# Nanobody variants against the putative RNase MJ0125

The target was the putative RNase MJ0125 from Methanocaldococcus jannaschii.

Target sequence: MPKRDIKAFLYDILSYMDDIINFTKDMDYEEFINNKAIKYAVIRCLEVIGEAVKKIPKDIREKYPHIPFKELAGMRDKLIHQYFGVDYLTVWETAKYEIPEIKKEFEKIIKDLEEK

Starting nanobody, numbered sequentially rather than by an antibody scheme: QLQLVESGGGLVQAGGSLRLSCTASGSSFKMGWFRQGPGKEREFVAYIYNFLGFTYYADSVKGRFTISRDNAKNTLYLQMNSLKSEDTAVYYCAAVPGGGPREFDVWGKGTRVTVSS

Modelled complex:
């Protein structure tokens, strides 16, 4: 029961990461910064990923110390500044390059849970 | 102009530990460690992303080496444990500046690590 709930949760995270990858596909930063719809969609995906990562049990997180769970959980507050706006360069760099690498590690978590 | 300065190299016995530091003069997207052993090509050791902190290691060092970053000090570290003679090398700090080319194209001068039997 708990493992099934965790896998559904991880699949939701993967789905948002896939959306980010698709939204930034075949795009450079200049195209990204000039596309309000994509910027807002990517930011929303990052926010949802951060909230979902908070729900991953501590015992799972401890098995994967190379995955930045704490930073993922807190990234919204670091990217969206109440008084200075959104750090779009960091949003872009994270979405385009770091998220795809992290996604591969989340896929390994699911694979590990299924191989029991 | 981003500049990288390594420190912490030295002579250490096999099985011992050493911590390397690399101070950066500015921001970067990703930083890493590379090494070049005697008569060998430069090889990848580990990298870390500046923002979220995802890390990746070469198989030869996984479990023995830990890369980390102190953003307040703008400093990259490499904690090397269970050192082997094969770890003898000049260790280079490298960075991807961000906002442009996606390659490690900023390099330090290196710090020498010698692991004795």
């Amino acid at each position: 029961m708990p493992k099934r709930d965790i896998k559904a949760f991880l699949y939701d995270i993967l789905s948002y990461m896939d959306d980010i990858i698709n939204f930034t596909k075949d795009m450079d930063y200049e195209e990204f910064i000039n596309n309000k719809a994509i910027k807002y969609a990517v930011i929303r995906c990052l926010e949802v990923i951060g909230e979902a990562v908070k729900k991953i049990p501590k015992d799972i997180r401890e098995k994967y110390p190379h995955i930045p769970f704490k930073e993922l959980a807190g990234m919204r507050d670091k990217l969206i500044h109440q008084y200075f706006g959104v750090d779009y360069l960091t949003v872009w760099e994270t979405a385009k390059y770091e998220i795809p690498e992290i996604k591969k590690e989340f896929e390994k978590i699911i694979k590990d849970l299924e191989e029991k | 102009q981003l500049q990288l300065v390594e420190s912490g190299g030295g002579l250490v016995q096999a099985g011992g530990s050493l911590r390397l530091s690399c101070t950066a003069s500015g921001s970067s997207f990703k930083m890493g460690w590379f090494r070049q052993g005697p008569g060998k090509e430069r090889e990848f050791v580990a990298y870390i992303y500046n923002f979220l902190g995802f890390t990746y290691y070469a198989d030869s060092v996984k479990g023995r080496f830990t890369i980390s970053r102190d953003n307040a000090k703008n400093t990259l570290y490499l904690q090397m444990n269970s050192l082997k003679s094969e770890d003898t090398a000049v260790y280079y700090c490298a960075a991807v500046p961000g906002g442009g080319p996606r390659e490690f194209d900023v390099w330090g001068k290196g710090t020498r690590v010698t692991v004795s039997s």

All structures and outcomes described here were computed, and none was measured in an experiment.

Step 1. The paired binder mutations G100D and R102N were favored by the calculation and became the baseline. Gly100 had made no lasting contact, whereas Asp100 lay against the target's Tyr97 and hydrogen-bonded to it. Asn102 kept the arginine's contact with Tyr97 but gave up its salt bridge to target Glu93. The new contacts may have outweighed that loss, though neither mutation could be credited alone.

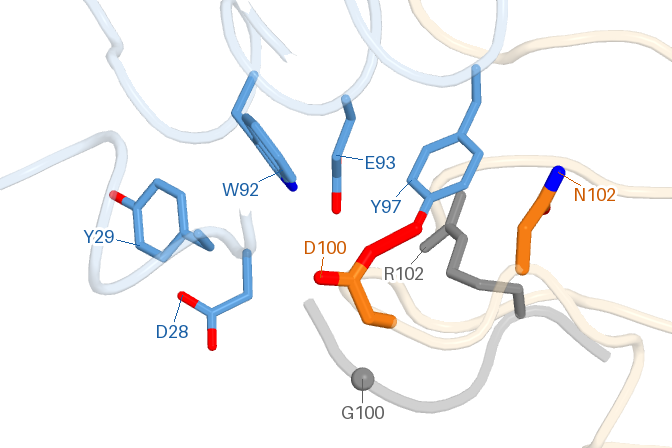
G100D and R102N near target Asp28, Tyr29, Trp92, Glu93 and Tyr97, with old side chains in gray, new ones in orange and target residues in blue. Here and below, any dashes link polar atoms that lie close in one sampled model; some don't hold up in repeat predictions, and the text doesn't count them.

Step 2. L52V had a negative predicted effect, so leucine stayed. Leu52 had nestled among the target's Pro68, Glu71, Leu72, Met75, Thr94 and Glu98. Valine no longer reached Glu71 or Thr94, and the binder's Phe54 lost touch with Pro68. Although binder Asp100 gained contacts elsewhere, the shorter side chain probably filled this partly hydrophobic patch less well.

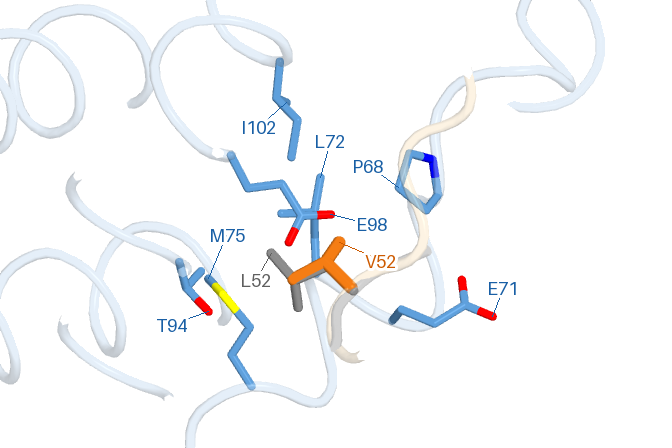
L52V among target Pro68, Glu71, Leu72, Met75, Thr94, Glu98 and Ile102.

Step 3. T55H was predicted to be harmless but no help, and was not kept. Thr55 had formed a backbone-to-backbone hydrogen bond with His66, in a target loop. The histidine rested against His66 instead, apparently an even trade.

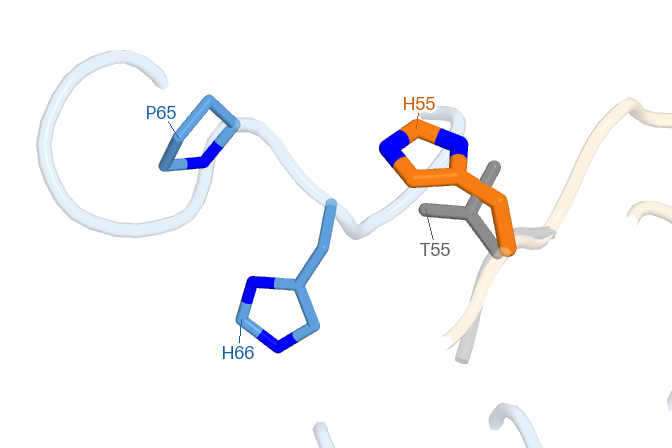
T55H beside target Pro65 and His66.

Step 4. With G99K the modelled interface deteriorated, and glycine was retained. The backbone hydrogen bond from this position switched from target Glu93 to Tyr97. The binder's Pro101 gained contact with Tyr97, but its Asp100 lost a hydrogen bond there, while its Phe51 and Leu52 parted from target Leu79 and Pro68, respectively. Glycine may allow a loop shape that lysine cannot easily adopt.

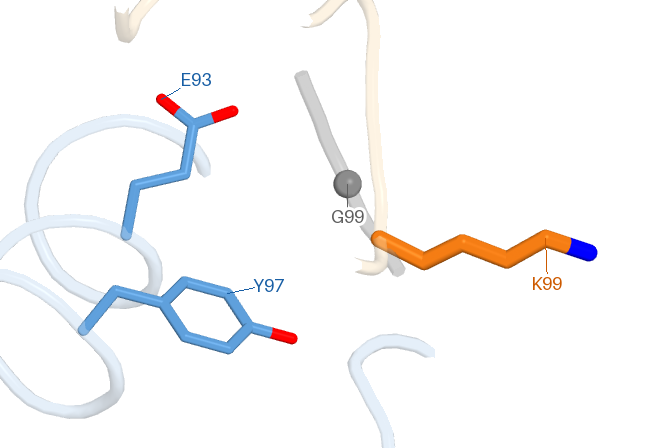
G99K with target Glu93 and Tyr97.

Step 5. Y49F left the prediction essentially unchanged, and the baseline kept tyrosine. Tyr49 had sat against the target's Tyr97, Glu98 and Glu101, hydrogen-bonding to Glu101 and to the backbone of Tyr97. Phenylalanine, which lacks the hydroxyl, lost those bonds but preserved the packing. This suggested that the ring mattered more than its polar tip.

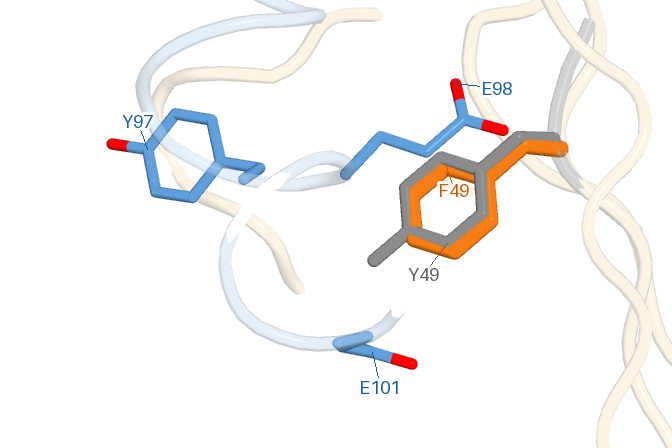
Y49F against target Tyr97, Glu98 and Glu101.

Step 6. Y49R was strongly disfavored by the calculation and was dropped. The binder could no longer be placed reliably, so no new contacts could be assigned. A positive charge might seem a natural partner for the target's Glu98 and Glu101, but flexible arginine apparently could not replace a ring lying against that helix.

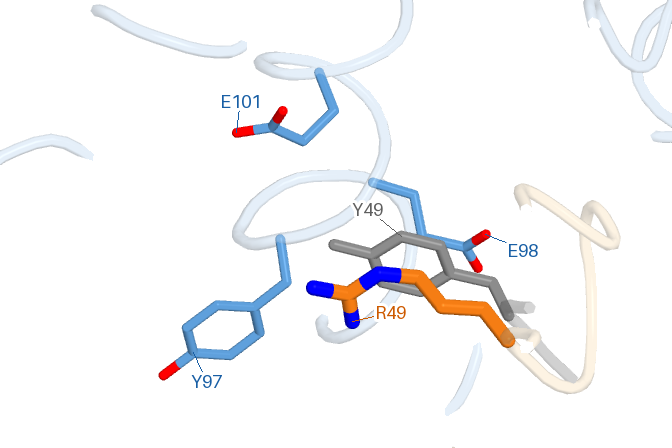
Y49R with target Tyr97, Glu98 and Glu101.

Step 7. Together, Y49K and T55L were expected to reduce affinity sharply, and neither was kept. The baseline's ring contacts at position 49 and its backbone bond from Thr55 to target His66 gave way to an uncertain binding arrangement. Step 6 made loss of the ring the likelier cause, although the leucine's share could not be separated out.

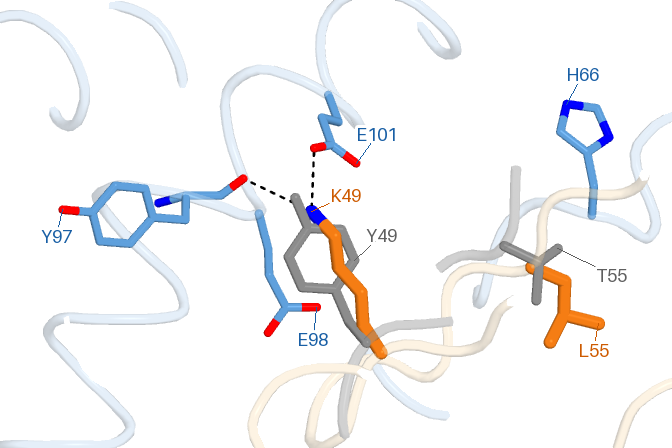
Y49K and T55L near target His66, Tyr97, Glu98 and Glu101.

Step 8. F54E was predicted to be very harmful and was set aside. Phe54 had covered a broad target surface made of His66, Pro68, Glu98, Glu101, Ile102 and Glu105, with its backbone bonded to Glu98. The variant had no dependable position on the target. Glutamate removed the ring and brought a negative charge to an acidic patch, and both changes probably hurt.

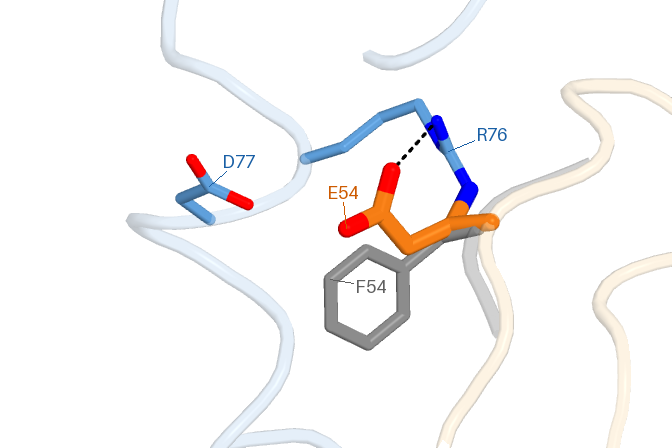
F54E with target Arg76 and Asp77, the old binder superimposed on the new pose.

Step 9. The predicted effect of F29Y with G53H was negative, leaving the baseline as it was. Binder position 29 still touched target Glu93 and Tyr97, and position 53 kept its backbone bond to Glu98. Elsewhere, binder Asp100 lost its hydrogen bond to Tyr97 and approached the like-charged target Asp28, while binder Leu52 traded target Pro68 for Ile102. These indirect changes did not reveal which mutation was responsible.

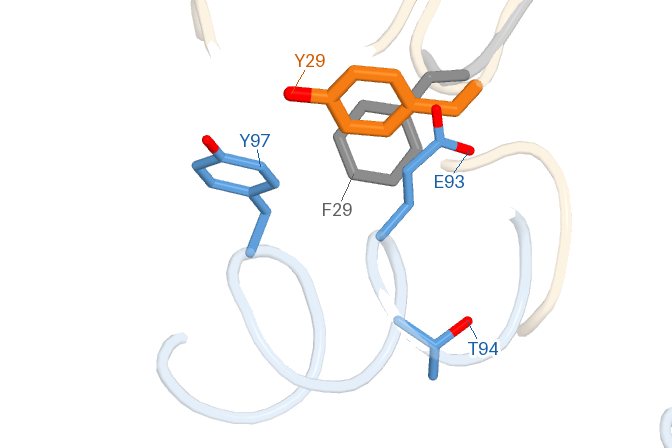
The binder's F29Y beside target Glu93, Thr94 and Tyr97.

Step 10. The modelled interface deteriorated markedly with K30N, which was discarded. Lys30 had only grazed target Glu101. Asn30 hydrogen-bonded to the backbone of target Tyr97, and the binder shifted. Its Ser28 picked up Glu93 and Tyr97 as its Phe29 lost them, and its Tyr47 lost a hydrogen bond to Glu101. Despite so little direct contact, lysine may have helped to orient the binder on this acidic surface.

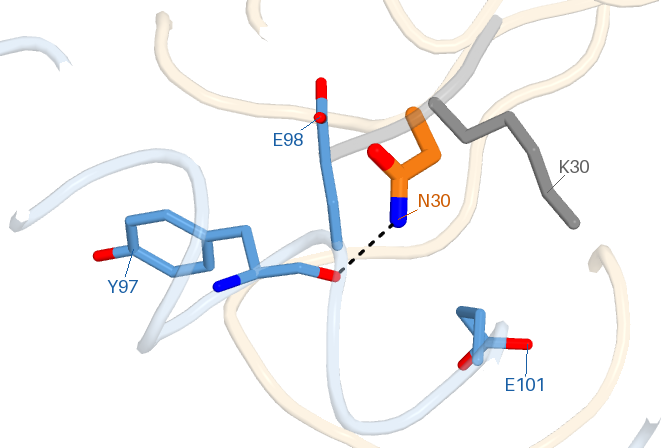
K30N near target Tyr97, Glu98 and Glu101, with the old binder overlaid on the new pose.

Step 11. D100Y was disfavored by the calculation, so aspartate remained. Asp100 had both leaned on and hydrogen-bonded to target Tyr97, which the new tyrosine merely brushed. Binder Leu52 again exchanged target Pro68 for Ile102. A small polar side chain seemed to suit this spot better than a bulky ring.

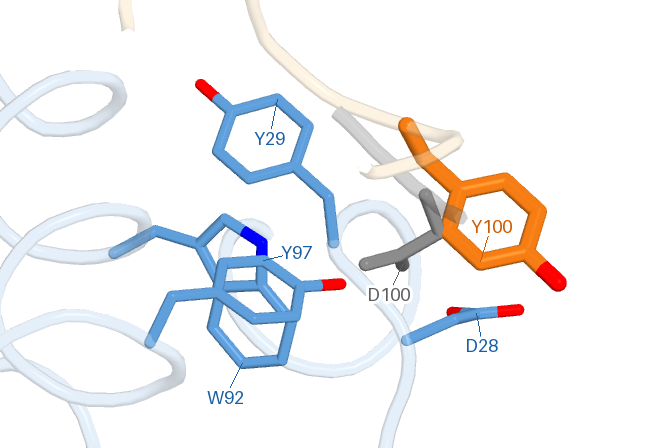
D100Y among target Asp28, Tyr29, Trp92 and Tyr97.

Step 12. Y49V had a strongly negative predicted effect and was not adopted. No trustworthy binding geometry emerged. Valine is hydrophobic, but it is short and branched, and probably could not span target Tyr97, Glu98 and Glu101 as tyrosine and phenylalanine had.

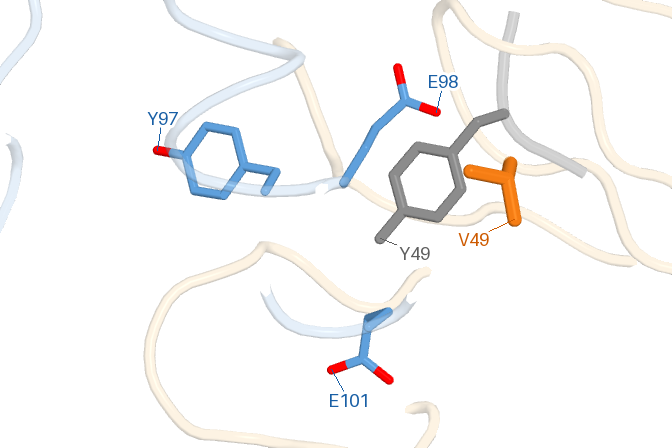
Y49V beside target Tyr97, Glu98 and Glu101.

Step 13. F54Y was expected to enhance affinity slightly, and it joined the baseline. Tyr54 kept all the contacts of the phenylalanine, including the backbone bond to target Glu98, and added a hydrogen bond to target Glu105. The modest gain plausibly came from offering that carboxylate a hydroxyl without sacrificing the ring.

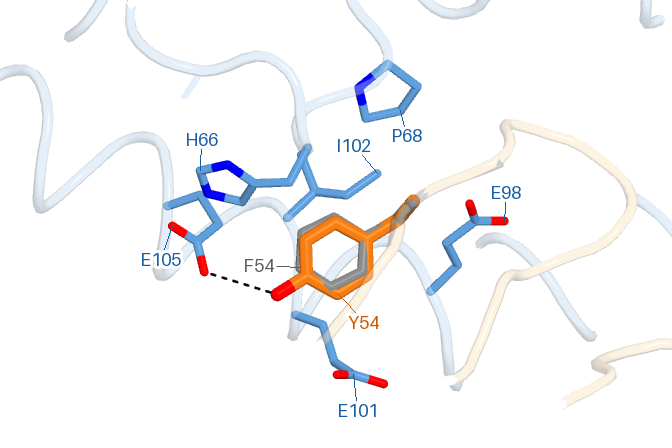
F54Y against target His66, Pro68, Glu98, Glu101, Ile102 and Glu105.

Step 14. The calculation was indifferent to N50S, and asparagine stayed. Neither side chain engaged the target consistently, which fitted the neutral result. Small changes elsewhere seemed to cancel: binder Leu52 swapped target Lys78 for Ile102, and binder Asp100 gained packing against Tyr97 while losing a hydrogen bond to target Trp92.

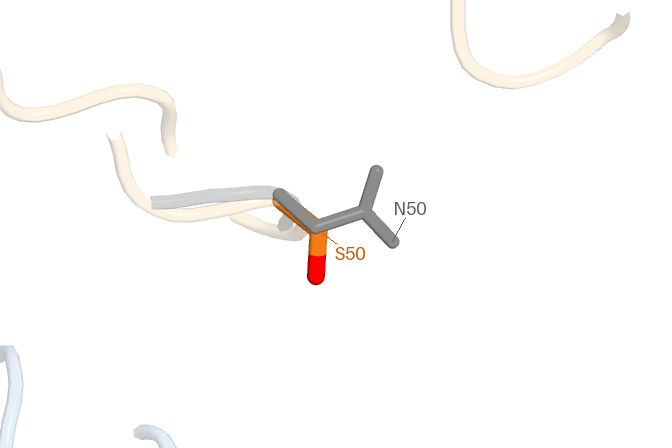
N50S, with no target residue near enough to be drawn.

Step 15. Combining L52Y with N102V was predicted to be very harmful, and both were dropped. Leu52 had sat among target residues including Met75, Thr94 and Glu98, and Asn102 against Tyr97. The binder now docked differently, with its Tyr52 meeting target Tyr11, Leu14 and Asp18, and its Val102 backbone bonded to target Tyr16. Tyrosine may have been too bulky for the leucine's niche, but neither mutation was tried alone.

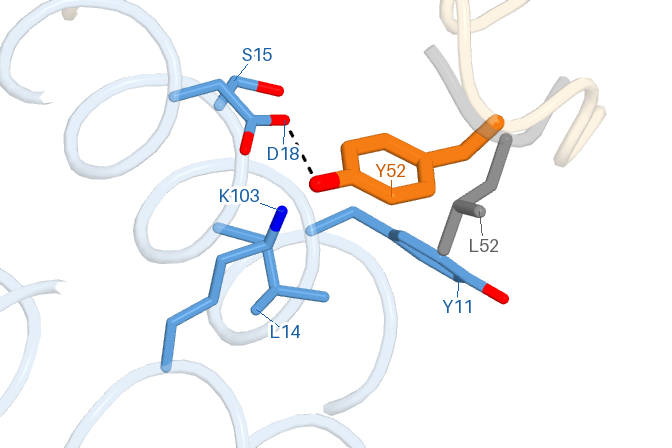
L52Y with target Tyr11, Leu14, Ser15, Asp18 and Lys103, the old binder superimposed on the new pose.

Step 16. Y49R, now on the baseline carrying Tyr54, was again strongly disfavored and left out. As in step 6, the binder's placement became unreliable. The added hydrogen bond at position 54 evidently could not make up for losing the ring against target Tyr97, Glu98 and Glu101.

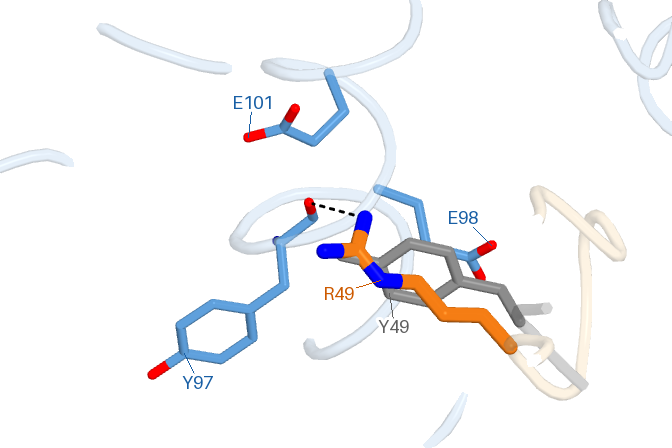
Y49R alongside target Tyr97, Glu98 and Glu101.

Step 17. Y49H plus Y54R was expected to reduce affinity greatly, so both tyrosines stayed. Between them they had covered the target helix from Tyr97 to Glu105, and without them the model found no convincing arrangement. Histidine's smaller, more polar ring and arginine's charge may both have been poor substitutes, but their individual effects were unresolved.

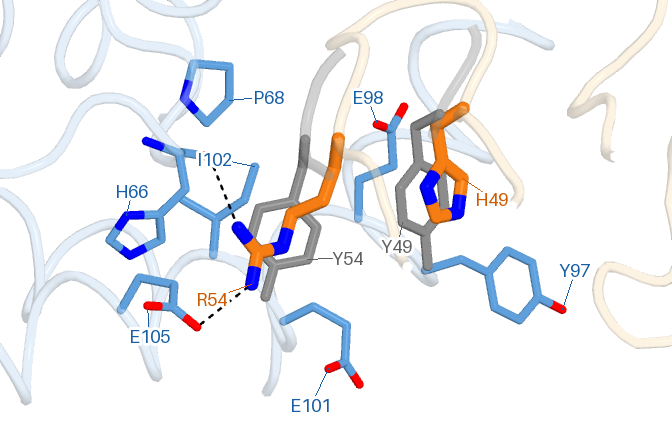
Y49H and Y54R near target His66, Pro68, Tyr97, Glu98, Glu101, Ile102 and Glu105.

Step 18. The predicted effect of L52N was severely negative, and leucine was retained. Leu52 had contacted target Pro68, Glu71, Met75, Lys78, Thr94 and Glu98, whereas the variant could not be positioned with any certainty. Asparagine is close to leucine in size, so the likely problem was the cost of burying a polar amide against methionine and the nonpolar parts of its neighbors.

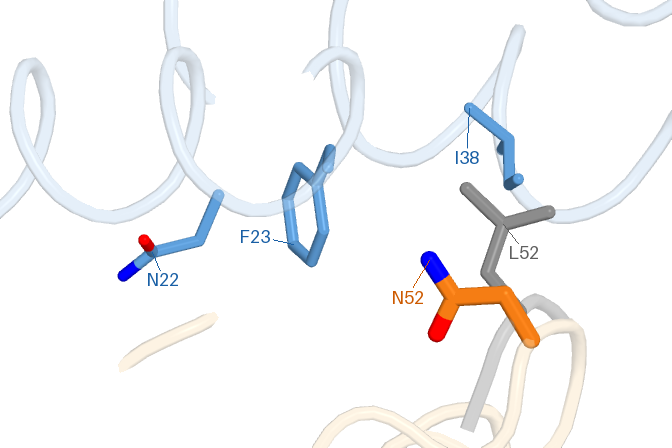
L52N with target Asn22, Phe23 and Ile38, the old binder overlaid on the new pose.

Step 19. With P101S the modelled interface improved, and the mutation was kept. Pro101 had made no stable contact, and Ser101 only skimmed target Tyr97. Nearby, binder Gly99 gained a backbone hydrogen bond to target Trp92, while binder Asp100 lost its bond to Trp92 and settled against target Tyr29. Binder Leu52 also reached target Ile102. Removing proline's constraint may have let the loop seat itself better.

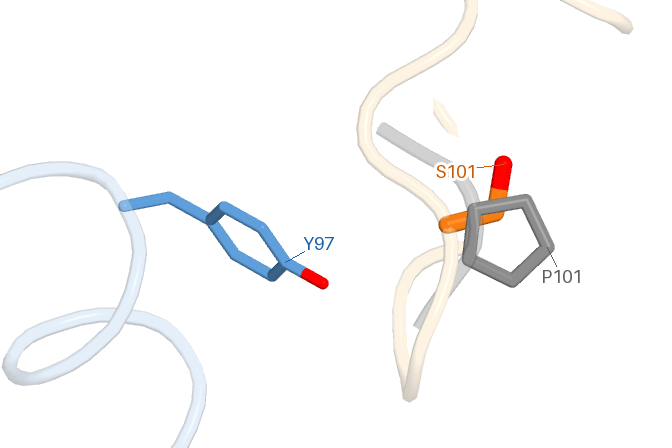
P101S next to target Tyr97.

The best design carried F54Y, G100D, P101S and R102N, and the calculation favored it over the start by a wide margin.

Final sequence: QLQLVESGGGLVQAGGSLRLSCTASGSSFKMGWFRQGPGKEREFVAYIYNFLGYTYYADSVKGRFTISRDNAKNTLYLQMNSLKSEDTAVYYCAAVPGGDSNEFDVWGKGTRVTVSS

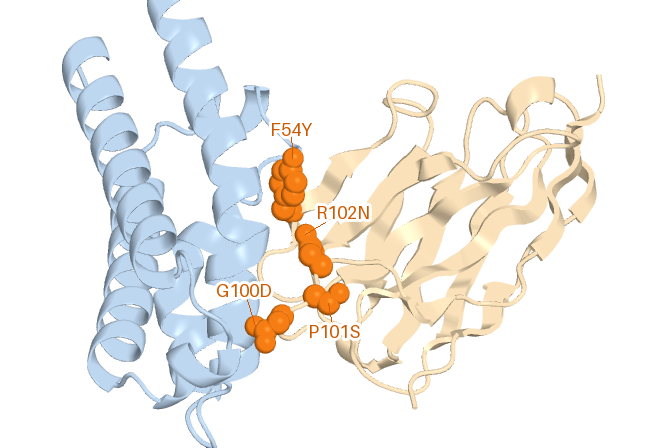
The whole final complex, with the target in pale blue, the binder in pale orange and side chains that differ from the start as orange spheres.

Taken together, the predictions favored aromatic and hydrophobic side chains on the target's glutamate-rich helical face, with binder positions 49, 52 and 54 carrying the interface. Position 49 called for tyrosine or phenylalanine against target Tyr97, Glu98 and Glu101. Position 52 did best with leucine, reaching between target Met75 and Thr94. Position 54 suited an aromatic ring, with a slight preference for tyrosine, which could bond to target Glu105. The binder's Phe29, Tyr47 and Phe51 added contacts, though none was varied alone.

Around that core, the predictions favored keeping the binder's Lys30 and using small or polar residues in the loop facing target Trp92, Glu93 and Tyr97: Gly99, Asp100, Ser101 and Asn102. Positions 50 and 55 tolerated serine and histidine, respectively, without benefit. The changes to avoid were arginine or valine at 49, a shorter or polar residue at 52, an acid at 54, and bulky side chains at 99 or 100. Although this surface was acidic, no variant that introduced a lysine or arginine was predicted to help.